# Side-chain replacements in a minibinder against a Bacillaceae oxidoreductase

The target is an oxidoreductase from Bacillaceae, or possibly one domain of it.

Target sequence: MINFAIAGCGRVAAVHAEAIQQAQGAKLLAVCDTNEERLYSFAQNYGAVSAFVDFRAMINDPAIDVVNICTPNALHAEMAIQAMEKGKHVMIEKPMALSIRDADRIIETAKKHHVKATVVHQNRFNEAVQTTRKALEEGKFGKMAYGTANIRWRRGKEYYDQDAWRGTAAMKDGVLMNQCIHTIDLLIWLMGPVKSVMGKTATRTVDIEMEDIGTALLEFQDGSIGVVEGTGAIYPADLGASLNLFGENGTVCIGGNAANQIEKWRFSTSFHKEESKMVSDQSNLPDSVYGEGHKTIVTDFIRAIQTDTEPYVSLKDGKAAIQVILAIYESSKTGKAVDLGTKRDTKKNTLLSG

Starting binder sequence: MTNKEKALKVFRIIMKKLGKTPTEESQEMFERLFPKNVKTEEDLERLIAYAVAYLSLLIPGLTRKQIKEVVEIVKEFWEKHLKN

Backbone model:
Amino acid sequence: MINFAIAGCGRVAAVHAEAIQQAQGAKLLAVCDTNEERLYSFAQNYGAVSAFVDFRAMINDPAIDVVNICTPNALHAEMAIQAMEKGKHVMIEKPMALSIRDADRIIETAKKHHVKATVVHQNRFNEAVQTTRKALEEGKFGKMAYGTANIRWRRGKEYYDQDAWRGTAAMKDGVLMNQCIHTIDLLIWLMGPVKSVMGKTATRTVDIEMEDIGTALLEFQDGSIGVVEGTGAIYPADLGASLNLFGENGTVCIGGNAANQIEKWRFSTSFHKEESKMVSDQSNLPDSVYGEGHKTIVTDFIRAIQTDTEPYVSLKDGKAAIQVILAIYESSKTGKAVDLGTKRDTKKNTLLSG
Amino acid sequence: MTNKEKALKVFRIIMKKLGKTPTEESQEMFERLFPKNVKTEEDLERLIAYAVAYLSLLIPGLTRKQIKEVVEIVKEFWEKHLKN
Repeated sequence: MINFAIAGCGRVAAVHAEAIQQAQGAKLLAVCDTNEERLYSFAQNYGAVSAFVDFRAMINDPAIDVVNICTPNALHAEMAIQAMEKGKHVMIEKPMALSIRDADRIIETAKKHHVKATVVHQNRFNEAVQTTRKALEEGKFGKMAYGTANIRWRRGKEYYDQDAWRGTAAMKDGVLMNQCIHTIDLLIWLMGPVKSVMGKTATRTVDIEMEDIGTALLEFQDGSIGVVEGTGAIYPADLGASLNLFGENGTVCIGGNAANQIEKWRFSTSFHKEESKMVSDQSNLPDSVYGEGHKTIVTDFIRAIQTDTEPYVSLKDGKAAIQVILAIYESSKTGKAVDLGTKRDTKKNTLLSG
Repeated sequence: MTNKEKALKVFRIIMKKLGKTPTEESQEMFERLFPKNVKTEEDLERLIAYAVAYLSLLIPGLTRKQIKEVVEIVKEFWEKHLKN
């Protein structure tokens, strides 16, 4: 039995609580929030044994094994670090952190205190994505050429009026960091490490400090090319999110609202018949677009703890997603490509020769 | 000043501007999560993000005008007390 605690009883916390209740070998032991009304209502609704106003008191409870960090994004890094320093495993809601320095601090702390930590990129567990990952691992695509992540959603004035922090520069709350990060995670996970980013952001349809449109050209280290199209400016409603992968021997297009439905499935065999079956098999997707992925990532995290192995979504995966987004912001500001290459030995030799 | 004293001072300035009276618990939590070694402009961005996030939790009706006021207070405090 692994005892879970949730920090932050906001909107996403409900999905975490439900996932914990549904996972075998998991118990929701405690919840924490600074707002007492929100805290006690949440504890009652989800049957938490203990309710804490004080985060410190909760992470000092020796009965708690795992802390799910579901607080506002700027608090993720420090709360995760303090929990890990108390020997707790952590599940950190996206984004992992708002800076690379804080992402590195989280990684270092998990290593130092010998705890497991993951970032909640639950869309990796979408059946469409998993089936595609398996085909990629089996070499069915051949040499990868091109991949796209397209997020075509509507987030209008009403959305940003829900909370004053929405869309603020202070919280880095633009469409890329908030709405697009899951699909960006999928693109870079499937295509591989990013070498460089050239990006442009704009604010076109809502009165906010951050972007409602972001686009980027990615170069992957293997020479393949990626495109990010992230927008909340679609009138009048969401068109969906897509993930498209093109290799010399294969084509997969995933659509739906959150990159969760296979639309094209073509390899060097009879793709018309195979594609029809893949589309048909996806036609009865679960009603809950977010609850199934959260249950699976909780189950995987329990496995990682019990077997002393790494979670399926690593802290380095979480860092990579924010690194790409921060590079898009930097590229847009400077008008220059941002180099994310980490070929240290090559860079050393270049500096010595230059 | 110690990092604790700096955290408490900026929190009190913010709460006074917002017309709120800090509780002992709110001060302790703010201080405990307050970033250390906030010297660079990147560090200032971290500090601003932290302050806005915490105050948005603490004050459910926080307005965009108030968020802008918080940002300016943190920038001024950083220039005066943290940058060097």

All structures and effects described here are computed predictions, and none has been confirmed by experiment.

## Helix 4 and the helix 2 contact patch

Binder Arg64, in helix 4, rests against target Ala164 and hydrogen-bonds to the backbone of target Arg166. What does p.Arg64Asp do?

The replacement is predicted to be strongly deleterious, so the starting design remains the incumbent, the best so far. Asp64 only grazes target Ala164, and binder Ile48 and Ile67 lose contact with target Ala170 and Trp165, respectively. Aspartate probably lacks both the reach and the hydrogen-bond donors to hold this target loop.

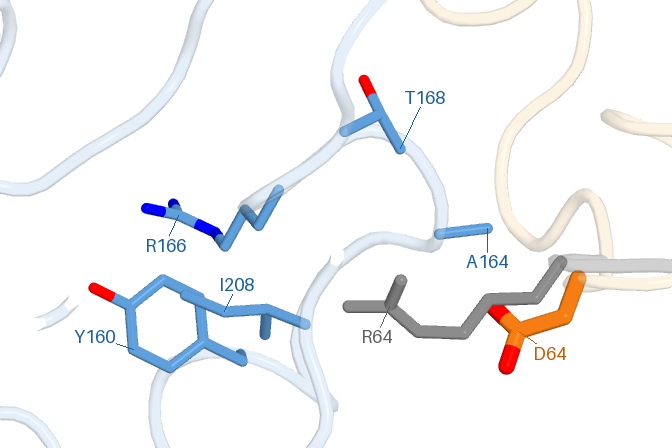
The site of p.Arg64Asp, with the old side chain in gray, the new one in orange and target residues, including Ala164 and Arg166, in blue. Only one of the repeated predictions is pictured each time, with dashes for its possible hydrogen bonds; the description keeps to bonds found in a majority of the models.

In helix 2, binder Leu33 lies against target Glu78 and Met79. How does p.Leu33Lys fare?

Predicted binding is weaker, and the incumbent stays. Lys33 merely brushes target Met79 and Gln82, forming no salt bridge with Glu78. Binder Arg64 gains other contacts but loses its bond to target Arg166. The likely cost is the loss of leucine's nonpolar packing.

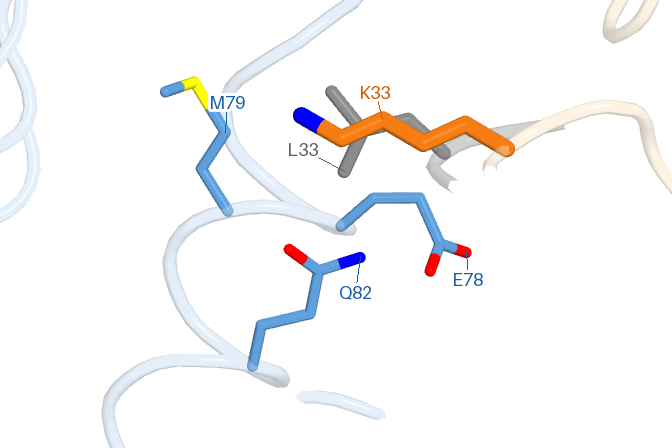
The replacement p.Leu33Lys beside target Glu78, Met79 and Gln82.

Binder Ile67, in helix 4, packs against target Ala164 and Trp165. What follows from p.Ile67Lys?

This variant is computed to be highly unfavorable and is dropped. Its placement on the target is too uncertain for new contacts to be described, though a charge plausibly suits this nonpolar patch poorly.

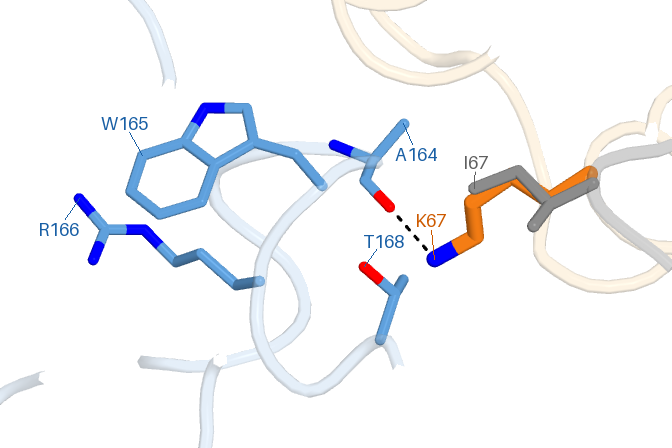
The replacement p.Ile67Lys with target Ala164, Trp165, Arg166 and Thr168.

## Around the target's Trp165 loop

Binder Val52, in helix 3, sits on target Ala170 and Met171. What is the effect of p.Val52Phe?

Predicted binding is much weaker, so valine stays. Phe52 keeps both partners and also reaches target Trp165 and Thr168, but binder Ser56 and Ile67 lose Trp165, and binder Arg64 loses target Ala164. The ring seems to wedge its neighbors away from the loop.

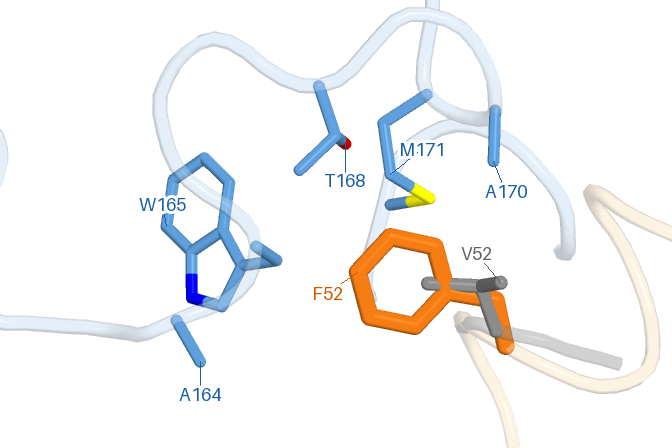
The replacement p.Val52Phe among target Trp165, Thr168, Ala170 and Met171.

Leu62, in a binder loop, has only marginal contact with target Ala164. How does p.Leu62Arg compare with the incumbent?

It is predicted to be strongly deleterious and is not kept. Arg62 is just as peripheral, while binder Ile67 loses target Trp165 and binder Leu57 gains a backbone hydrogen bond to target Thr34. These contacts hardly explain so large an effect; leucine may support the binder's own fold.

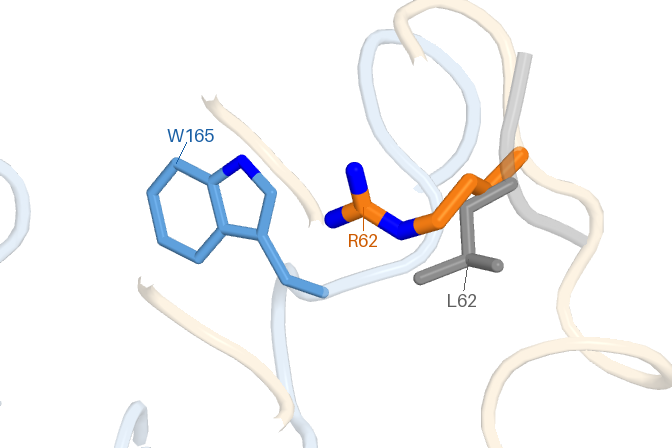
The replacement p.Leu62Arg, shown with target Trp165.

## Helices 2 and 3 across the target surface

Binder Glu25, in helix 2, scarcely reaches target Val53. What happens with p.Glu25Arg?

The replacement is predicted to be beneficial, and this variant becomes the incumbent. Arg25 packs against target Val53 and forms a salt bridge with target Glu36. A long, positive side chain probably complements this acidic spot better than another carboxylate does.

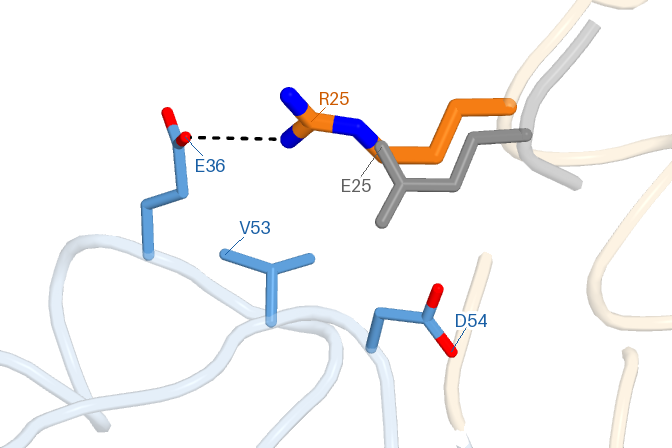
The replacement p.Glu25Arg near target Glu36, Val53 and Asp54.

Binder Leu57, in helix 3, leans on target Pro72. What does p.Leu57Arg change?

The effect is predicted to be neutral, and leucine is retained. Arg57 still meets Pro72 and forms a salt bridge with target Asp33, but it also approaches the like charge of target Arg38. Attraction and repulsion may roughly cancel.

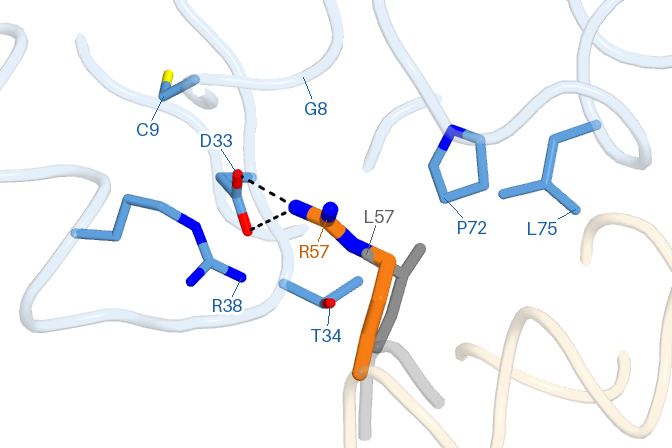
The replacement p.Leu57Arg with target Asp33, Arg38 and Pro72.

In the incumbent, binder Ser56 of helix 3 only skims target Trp165. How does p.Ser56Thr turn out?

Predicted binding is about the same, so the incumbent stands. Thr56 does pack against Trp165, but its extra methyl group apparently adds too little to matter.

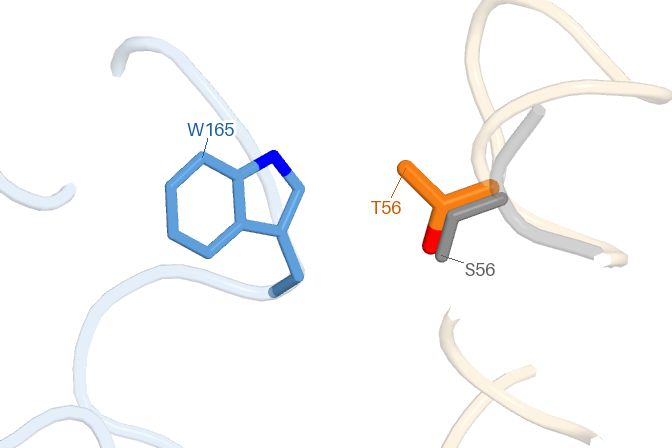
The replacement p.Ser56Thr next to target Trp165.

Binder Arg25 pairs with target Glu36 and lies along target Val53. What comes of p.Arg25Trp?

The change is computed to be unfavorable, and arginine stays. Trp25 settles against target Thr34 and gives up both earlier contacts. Losing the charge pair probably outweighs the new packing, including that of binder Met29 on target Phe55.

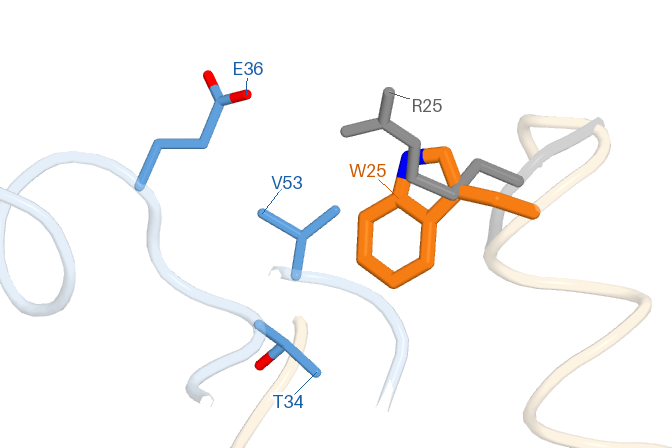
The replacement p.Arg25Trp with target Thr34, Glu36 and Val53.

## Beside target Met171 and Arg166

Binder Ala49, in helix 3, lightly touches target Ala74, Leu98, Ala170 and Met171. What is the result of p.Ala49Leu?

Predicted binding is far weaker, and the variant is set aside. Leu49 presses on target Ala74, Leu98 and Met171, while binder Val52 loses target Ala170. Alanine's light contacts may mark a space that is already nearly full, where leucine props the surfaces apart.

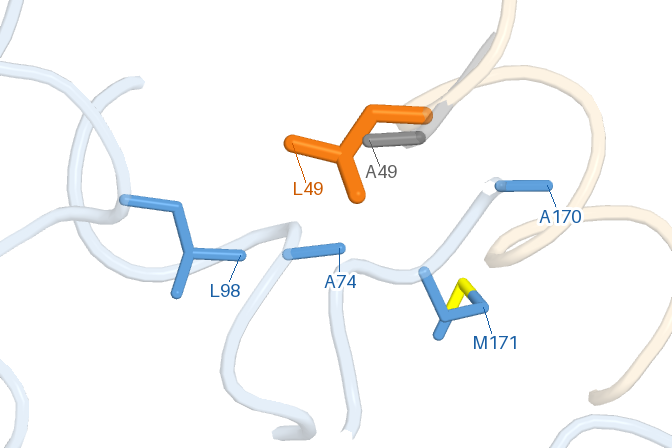
The replacement p.Ala49Leu amid target Ala74, Leu98, Ala170 and Met171.

Binder Arg64 now hydrogen-bonds to the backbones of target Tyr160 and Arg166 and rests on target Ala164. How does p.Arg64Glu fare?

It is predicted to be deleterious, leaving the incumbent in place. Glu64 makes neither bond and hardly reaches Ala164. Like aspartate, glutamate cannot donate side-chain hydrogen bonds to backbone carbonyls, which likely explains why both acids fall short.

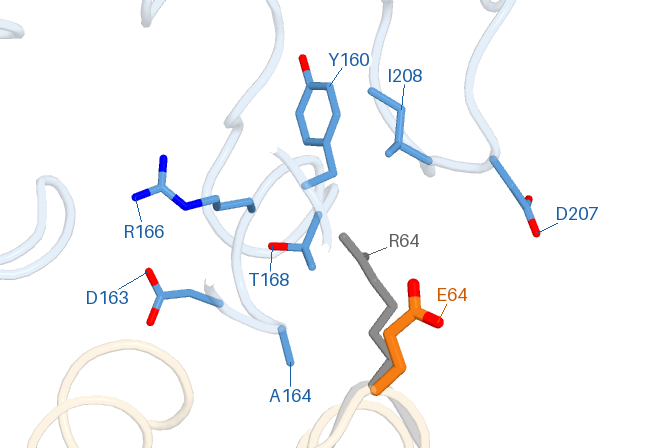
The replacement p.Arg64Glu with target Tyr160, Ala164 and Arg166.

## Helix 3 near target Pro72 and Leu75

Binder Leu57 still packs against target Pro72 alone. What does p.Leu57Trp do?

Predicted binding is much stronger, making this variant the incumbent. Trp57 contacts target Gly8, Asp33, Thr34, Thr71, Pro72, Leu75 and Met79. It also hydrogen-bonds to Asp33 and makes backbone hydrogen bonds with target Thr34 and Arg38. The indole appears to fill a pocket that leucine leaves largely empty, engaging Asp33 without the repulsion that arginine meets there.

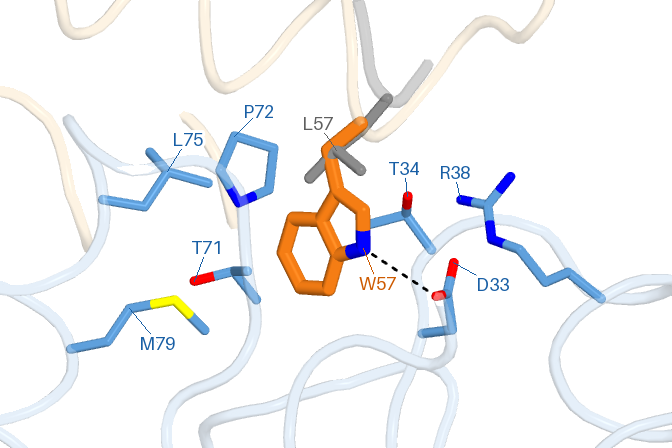
The replacement p.Leu57Trp with target Asp33, Thr34, Pro72, Leu75 and Met79.

Binder Tyr50, in helix 3, lies against target Leu75. What follows from p.Tyr50Ile?

The replacement is computed to be favorable and is carried forward. Ile50 itself only brushes target Ala74 and Leu75, so its own contacts do not explain the gain. Binder Leu33 shifts from target Met79 to Leu75, binder Met29 shifts from target Thr34 to Met79, and binder Arg25 reaches target Asp54. Removing the ring may let helix 2 settle more closely.

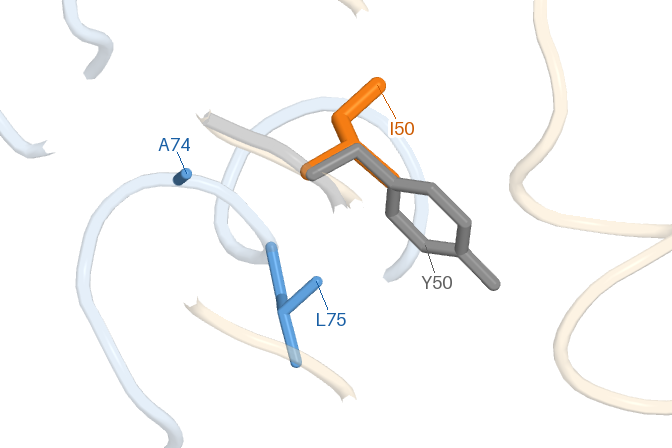
The replacement p.Tyr50Ile beside target Ala74 and Leu75.

Binder Trp57 spans the target pocket lined by Asp33, Thr34, Pro72 and Met79. With binder Ile50 present, what is the effect of p.Trp57Leu?

Predicted binding is weaker, so tryptophan stays. Leu57 holds only Pro72, while binder Arg25 loses target Asp54 and binder Met29 loses target Phe55 and Met79. This suggests that tryptophan both fills the pocket and helps seat helix 2.

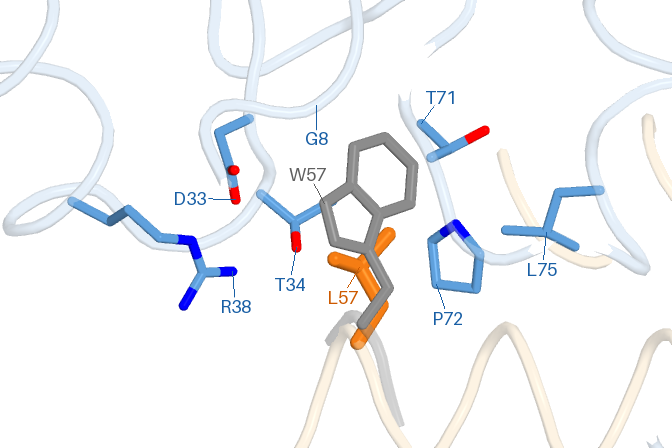
The replacement p.Trp57Leu with target Asp33, Thr34, Pro72 and Leu75.

## The whole interface

The best design overall combines p.Glu25Arg, p.Leu57Trp and p.Tyr50Ile. Its predicted binding is much stronger than that of the starting design, and its interface is modelled with confidence.

Final binder sequence: MTNKEKALKVFRIIMKKLGKTPTERSQEMFERLFPKNVKTEEDLERLIAIAVAYLSWLIPGLTRKQIKEVVEIVKEFWEKHLKN

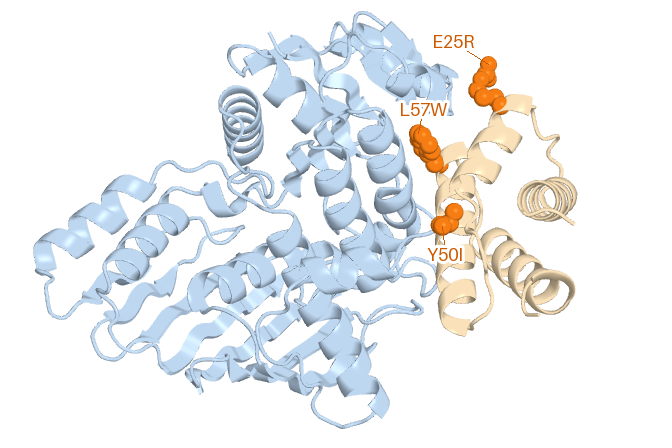
The final complex, with the target in pale blue, the binder in pale orange and side chains that differ from the start as orange spheres.

The predictions favor tryptophan at binder position 57, filling the pocket around target Asp33 and Pro72. They prefer arginine at binder position 25, near the target's Glu36 and Asp54, and at position 64, where it can hydrogen-bond to the target backbone. Nonpolar packing is best left to binder Leu33 against target Leu75 and Glu78, binder Val52 against target Ala170 and Met171, and binder Ile67 against target Ala164 and Trp165. Isoleucine is preferred over tyrosine at binder position 50, while serine and threonine serve about equally at 56.

On the binder, the predictions disfavor acids at 64, tryptophan at 25, and positive charges in place of Leu33, Leu62 or Ile67. They also favor keeping Ala49 and Val52 small, since the larger side chains tried there gain contacts at their neighbors' expense.